# Nanobody variants against a DUF4911 protein

The starting design is a nanobody set against a mostly helical face of a DUF4911 domain-containing protein from Desulfuromonadales. None of these binders has been made or assayed; structures and outcomes alike are predictions.

Target: MENTFEYRYFSLPPQDIAYLRFILESYDGLCFMRTLDNRSGVIEVAWPVSQRADAQQLLAALQEEITLYEIAPPEEIPPL

Starting binder: EVQLLESGGGEVQPGGSLRLSCAASGSSISLYYNSWYRQAPGKQREWVSTIAPSGSTIYAESVKGRFTISRDNAKNTLYLQMSSLRAEDTAVYYCARFDFLRTSGEYTRHYWGQGTLVTVKP

Predicted starting complex, target first:
């Protein structure tokens, strides 16, 4: 059975979260973002496996404009 | 080929107003995300505001209520109306256009202008 979604975790300056959400949500069906910790700038981004290449390339393009670092999954992740 | 050219920077007193312009060449500004960024000496570049193709706008918390992003599609020009300016708004302001093409796997990256200096006198 194929895994339908991949989850990645990122750290970024808190002031850039709103911009990142605005951009990611504009590409309907590409990926989904939620904020795990507004104060420290920790987010979760999920995408369908079929969208992996496009989602990773979008995030790489955004890393040219904002400070965005992939991190290990946090110890405590709120349920969806 | 896309080129972005900022103008409208200058010196202003605290509480004053300025309007920045960013003239774009190439494809229509309305097809892409357009943003303003700023960078003060010795600091990291800071996102200021973005206007989406739809016309939806979003602002950094530090400028909400004082700055307004807009565009004129006929002139292919992006604007930033700044009011109630403060000393901490002193920076070089850059416009940027973000292109991301999902089709065919061909992707483009950000385009940046050269910047225009805004100085708010103490």
């Amino acid at each position: 059975m194929e895994n339908t979604f991949e989850y990645r975790y990122f750290s970024l300056p808190p002031q850039d979260i709103a911009y990142l959400r605005f951009i990611l949500e504009s590409y309907d069906g590409l990926c989904f973002m939620r904020t795990l910790d507004n104060r420290s700038g920790v987010i979760e981004v999920a995408w369908p496996v079929s969208q992996r290449a496009d989602a990773q390339q979008l995030l790489a393009a955004l890393q040219e404009e904002i400070t965005l670092y992939e991190i290990a999954p946090p110890e405590e992740i709120p349920p969806l | 080929e896309v080129q972005l050219l900022e103008s409208g920077g200058g010196e202003v007193q605290p509480g004053g107003s300025l309007r920045l312009s960013c003239a774009a060449s190439g494809s229509s500004i309305s097809l892409y995300y357009n943003s303003w960024y700023r960078q003060a000496p010795g600091k990291q570049r800071e996102w200021v505001s973005t206007i989406a193709p739809s016309g939806s706008t979003i602002y950094a918390e530090s400028v909400k209520g004082r700055f307004t992003i807009s565009r004129d599609n006929a002139k292919n020009t992006l604007y930033l109306q700044m009011s109630s300016l403060r000393a901490e708004d002193t920076a070089v302001y850059y416009c940027a256009r973000f292109d991301f093409l999902r089709t065919s796997g061909e992707y483009t990256r950000h385009y940046w202008g050269q910047g225009t200096l805004v100085t708010v006198k103490p």

Numbering is sequential along each chain, not by an antibody scheme. Binder Y33 (CDR1), W47 (framework) and T50, A52, S56 and I58 (CDR2) cover the target helix bearing Y19, F22 and I23. In CDR3, F98 and F100 bridge from target I23 and Y27 to the helix bearing L58, while R102 reaches the loop around target D28. Binder Y37, H110 and W112 surround target E65. All swaps are in the binder.

Mutant 1. I58->M and F100->L: likely a poorer binder than the start. I58 lies against target A18 and F22, and F100 against Y27, D54, Q57 and L58. The mutant cannot be placed reliably, so lost aromatic packing is only a possible cause.

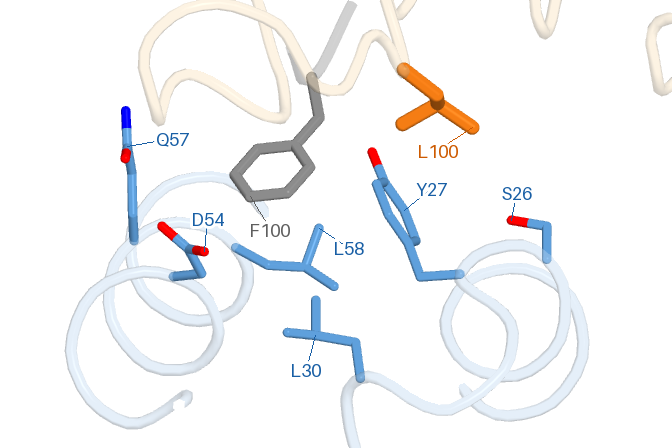
F100->L near target Y27, D54 and L58, with the old side chain gray, the new one orange and target residues blue. Each close-up shows one of several predicted models, with close polar atoms joined by dashes; a bond that most other predictions lack is treated as absent in the text.

Mutant 2. The S56->N, R102->A variant, modelled with the target, seems a weaker binder. S56 touches target F22, while R102 packs against Y27 and L30 and hydrogen-bonds to Q51 and the D28 backbone. Alanine cannot supply those bonds, though the new pose is uncertain and either swap could matter.

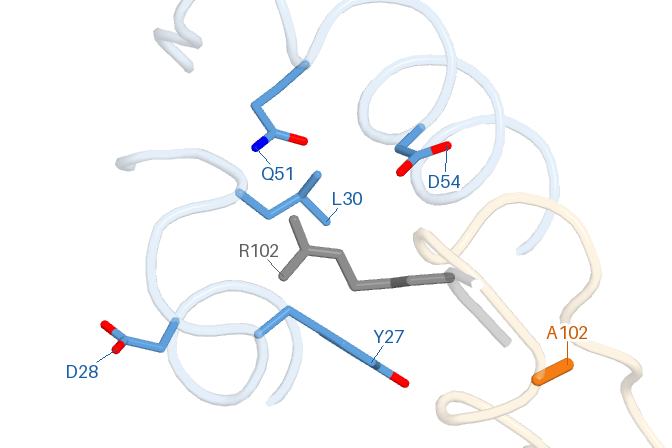
R102->A overlaid on the earlier pose, beside target D28, L30 and Q51.

Mutant 3. Carrying Y33->R, I58->W and H110->K, the binder is predicted to attach less firmly. Y33 ordinarily hydrogen-bonds to target S26, and H110 to E65 and the A61 backbone. No dependable pose emerges; two flexible cations and a bulky ring beside target F22 may fit poorly.

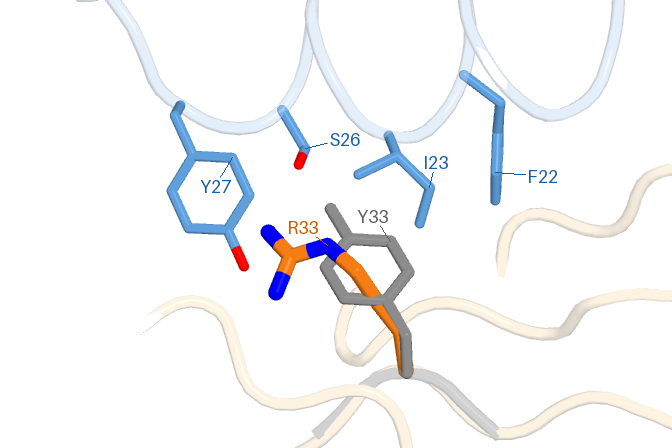
Y33->R overlaid on the earlier pose, beside target F22, I23 and S26.

Mutant 4. F100->I with R102->G: predicted to bind worse than the best design so far. The swaps remove both the ring against target Y27 and L58 and the side chain reaching Q51. Either loss could be responsible, and the new contacts are unresolved.

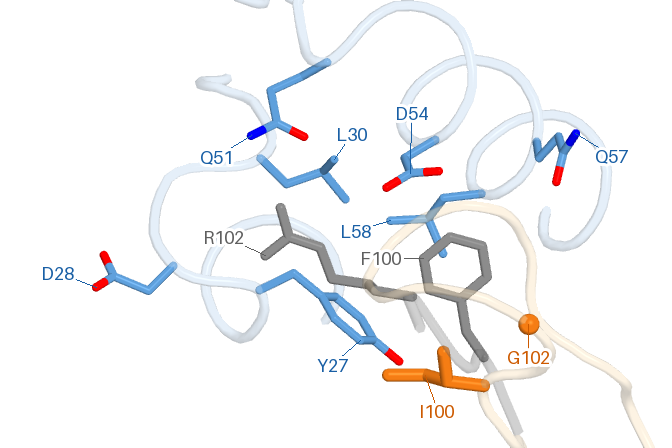
F100->I and R102->G on the earlier pose, with target Y27, Q51 and L58.

Mutant 5. The F100->V variant appears to bind more weakly in the model. This isolates position 100. Although the pose is unreliable, a short, branched valine plausibly cannot span target Y27 and L58 as phenylalanine does.

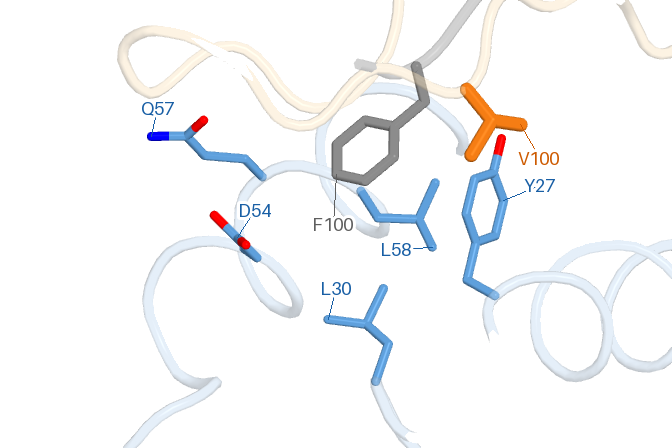
F100->V on the earlier pose, near target Y27, D54 and L58.

Mutant 6. With H110->A, the binder is expected to hold less firmly. Alanine cannot reproduce histidine's hydrogen bonds to target E65 and the A61 backbone. That suggests a polar group is useful here, but there is no trustworthy pose to check.

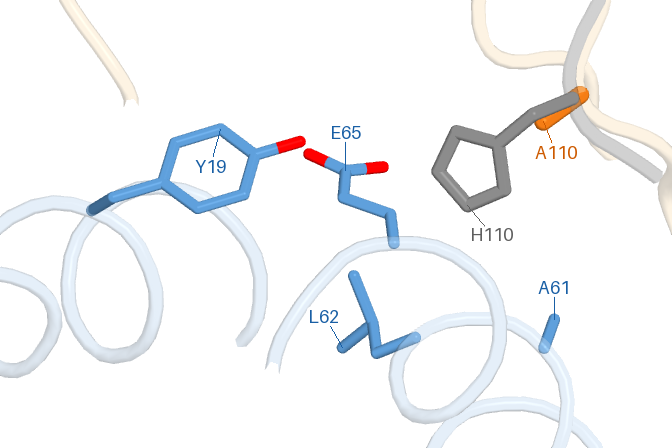
H110->A on the earlier pose, near target A61 and E65.

Mutant 7. I58->A: likely on par with the best design so far. Isoleucine's packing against target A18 and F22 may add little in this background, though alanine's placement is uncertain. The starting design stays.

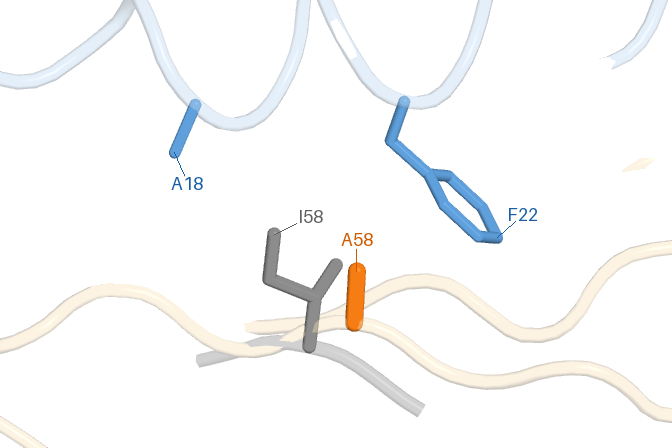
I58->A beside target A18 and F22.

Mutant 8. Modelled in complex, the Y33->F, S56->Y, F100->R variant seems a weaker binder. It deletes the hydroxyl that bonds to target S26, adds bulk near F22 and puts a charge where a ring meets L58. With no settled pose, these effects cannot be separated.

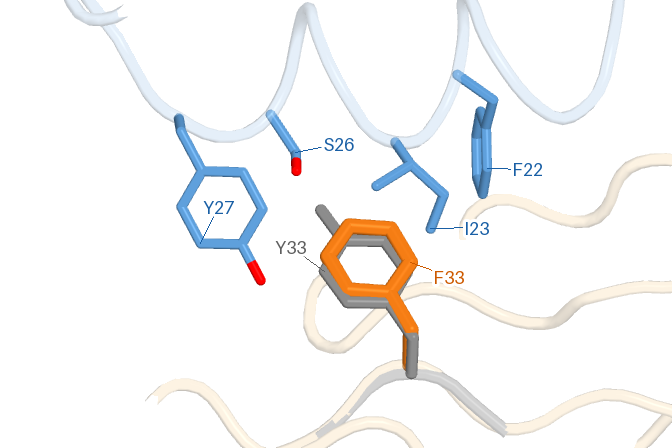
Y33->F on the earlier pose, near target F22, I23 and S26.

Mutant 9. Carrying Y33->H and F98->L, the binder is predicted to attach far more firmly. H33 keeps tyrosine's contacts with target F22, I23 and S26, and adds packing and a hydrogen bond to Y27. L98 only grazes target I23, L58, A61 and L62, where phenylalanine was packed. Smaller side chains may let the surfaces settle together, but neither swap can be credited alone. Both are carried forward.

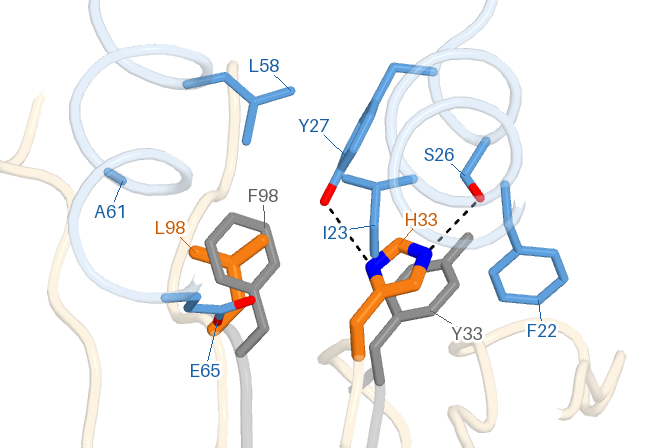
Y33->H and F98->L among target I23, S26, Y27 and L58.

Mutant 10. T103->G, T108->N and H110->T: likely a better binder than mutant 9. Position 103, previously without a steady contact, gains a backbone hydrogen bond to target D54, perhaps through glycine's flexibility. N108 loses threonine's bond to target Q57 and only brushes Q57 and A61. T110 gives up target A61 but still bonds to E65. Elsewhere, binder L98 now packs against target I23, A61 and L62, while R102 loses its packing on Y27. All three swaps are kept, their separate contributions unknown.

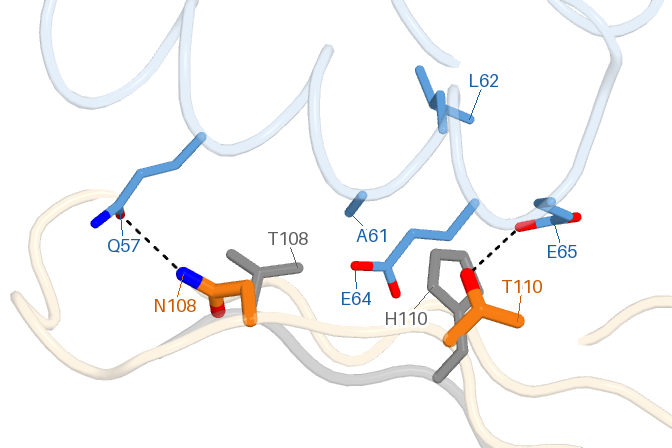
H110->T and T108->N near target Q57, A61 and E65.

Mutant 11. The L98->G, F100->P, R109->K variant is modelled as a much weaker binder, with no reliable placement. R109 only skims target A61 and E64, whereas L98 and F100 cover the hydrophobic patch from I23 to L62. Stripping that packing and altering the CDR3 backbone seems the likelier cause.

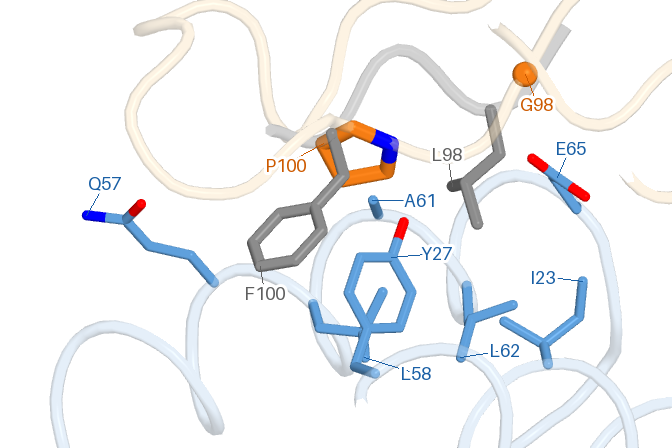
F100->P and L98->G near target I23, Y27, L58 and L62.

Mutant 12. With T50->S, A52->M and I58->V, the binder is expected to attach far less firmly. S50 still meets target Y19 and F22, M52 touches S26 as well as F22, and V58 keeps F22 but loses A18. Binder H33 loses target F22 and L98 loses L62, although R45 gains a bond to the E64 backbone and R102 regains Y27. Methionine may crowd H33, but these mixed changes hardly explain so large a drop.

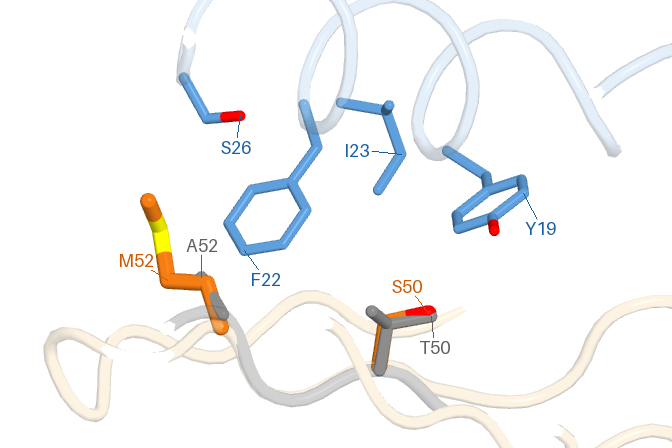
T50->S and A52->M beside target Y19, F22 and S26.

Mutant 13. N108->A: likely a better binder than mutant 10. Where asparagine made glancing contact, alanine packs against target Q57 and hydrogen-bonds to it through the backbone, suggesting that a small side chain lets the loop sit closer. Binder Y107 gains target Q57 as F100 loses it, L98 trades A61 and L62 for L58, and framework R45 bonds to the E64 backbone. The swap is carried forward.

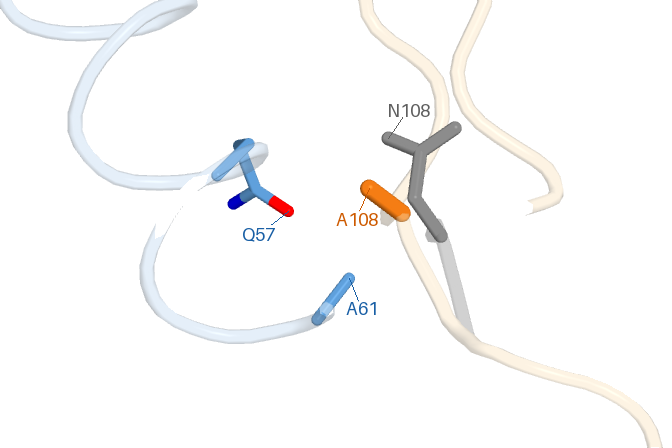
N108->A beside target Q57 and A61.

Mutant 14. The H33->P, Y107->P variant seems no different as a binder in the model. P33 retains only packing against target I23, and P107 nearly lets go of Q57. The contacts do not explain the tie, which suggests that histidine's bonds to target S26 and Y27 are dispensable. Neither swap is kept.

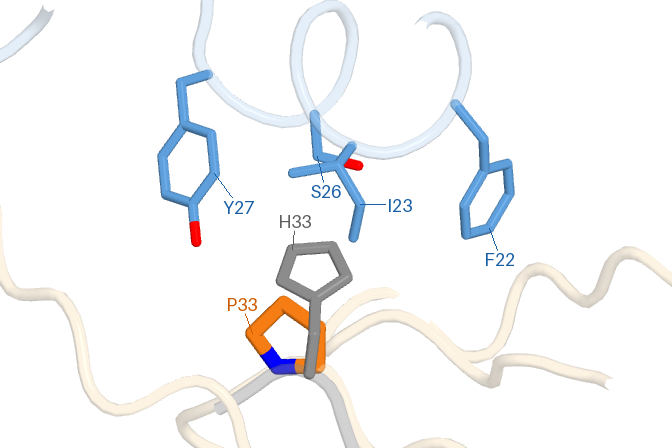
H33->P near target F22, I23, S26 and Y27.

Mutant 15. Carrying F100->Y, the binder is predicted to attach about as firmly. The ring stays on target Y27 and L58, trades L30 for Q57, and replaces packing on D54 with a bond to its backbone. Binder R102 gains target D54, but R45, L98 and Y107 each lose a contact. Gains and losses may cancel, and F100 stays.

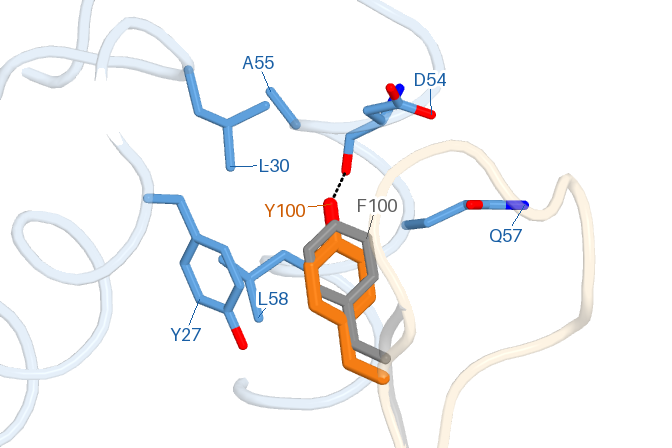
F100->Y among target Y27, D54, Q57 and L58.

Mutant 16. D99->S: likely level with the best design so far. Neither residue at this CDR3 position steadily touches the target, which may explain the tolerance. Binder F100 regains target Q57, but the swap is not kept.

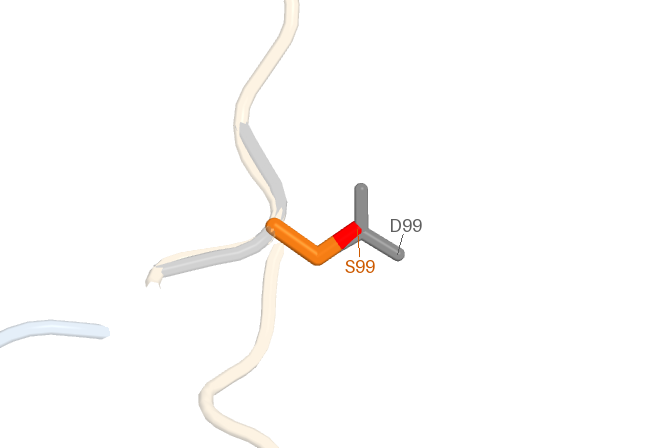
D99->S, with no target residue close enough to draw.

Mutant 17. The L98->T, F100->W, R102->N variant is computed to bind far more weakly. T98 exchanges packing against target I23 and L58 for a bond to E65, while W100 keeps phenylalanine's contacts. The shorter N102 loses the bonds to target Q51 and D28. Binder R45 and A108 also lose bonds to target E65 and Q57, respectively. The contacts point toward positions 98 and 102 without isolating either.

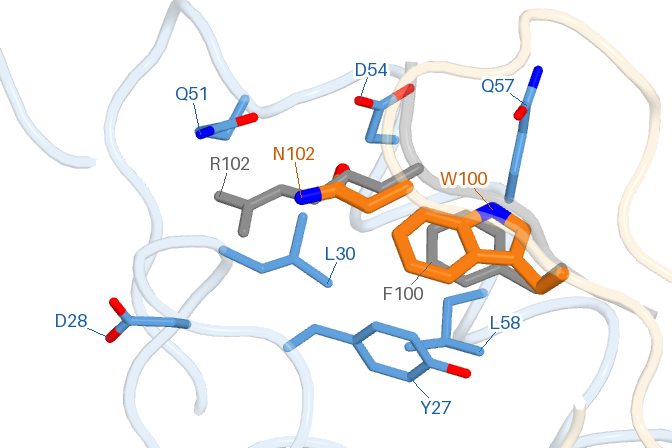
F100->W and R102->N near target Y27, D28, Q51 and L58.

The best design overall is mutant 13, predicted to bind far better than the start. Its net swaps are Y33->H, F98->L, T103->G, T108->A and H110->T, and its interface is modelled with confidence.

Final binder: EVQLLESGGGEVQPGGSLRLSCAASGSSISLYHNSWYRQAPGKQREWVSTIAPSGSTIYAESVKGRFTISRDNAKNTLYLQMSSLRAEDTAVYYCARLDFLRGSGEYARTYWGQGTLVTVKP

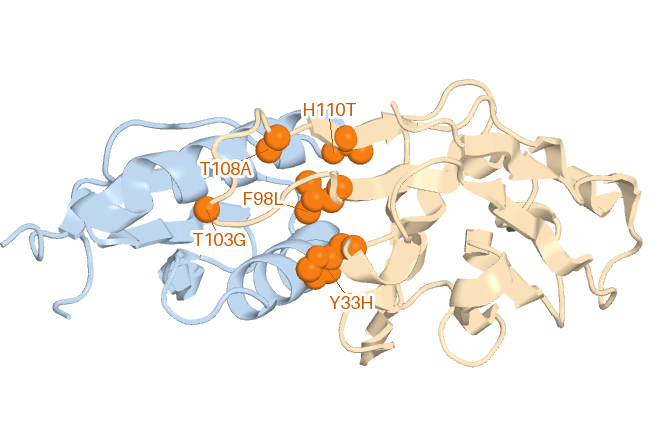
The final complex, with the target pale blue, the binder pale orange and side chains that differ from the start as orange spheres.

The predictions favor a CDR3 that covers target I23, Y27 and L58 with leucine at 98 and an aromatic ring, phenylalanine or tyrosine, at 100. Around that core they favor a long arginine at 102 reaching target D28 and Q51, small residues at 103 and 108 whose backbones meet D54 and Q57, and a polar residue such as threonine at 110, joining binder Y37 and R45 at target E65. Support for the choices at 98, 102 and 103 comes only from combined swaps.

Along target Y19, F22 and I23, the predictions favor a compact residue at binder 33, histidine or proline, with W47 and the starting CDR2 supplying the packing. Position 99 tolerates serine. They disfavor a non-aromatic residue at 100 and alanine at 110, along with combinations that shorten R102, put glycine or threonine at 98, or enlarge A52 while trimming T50 and I58.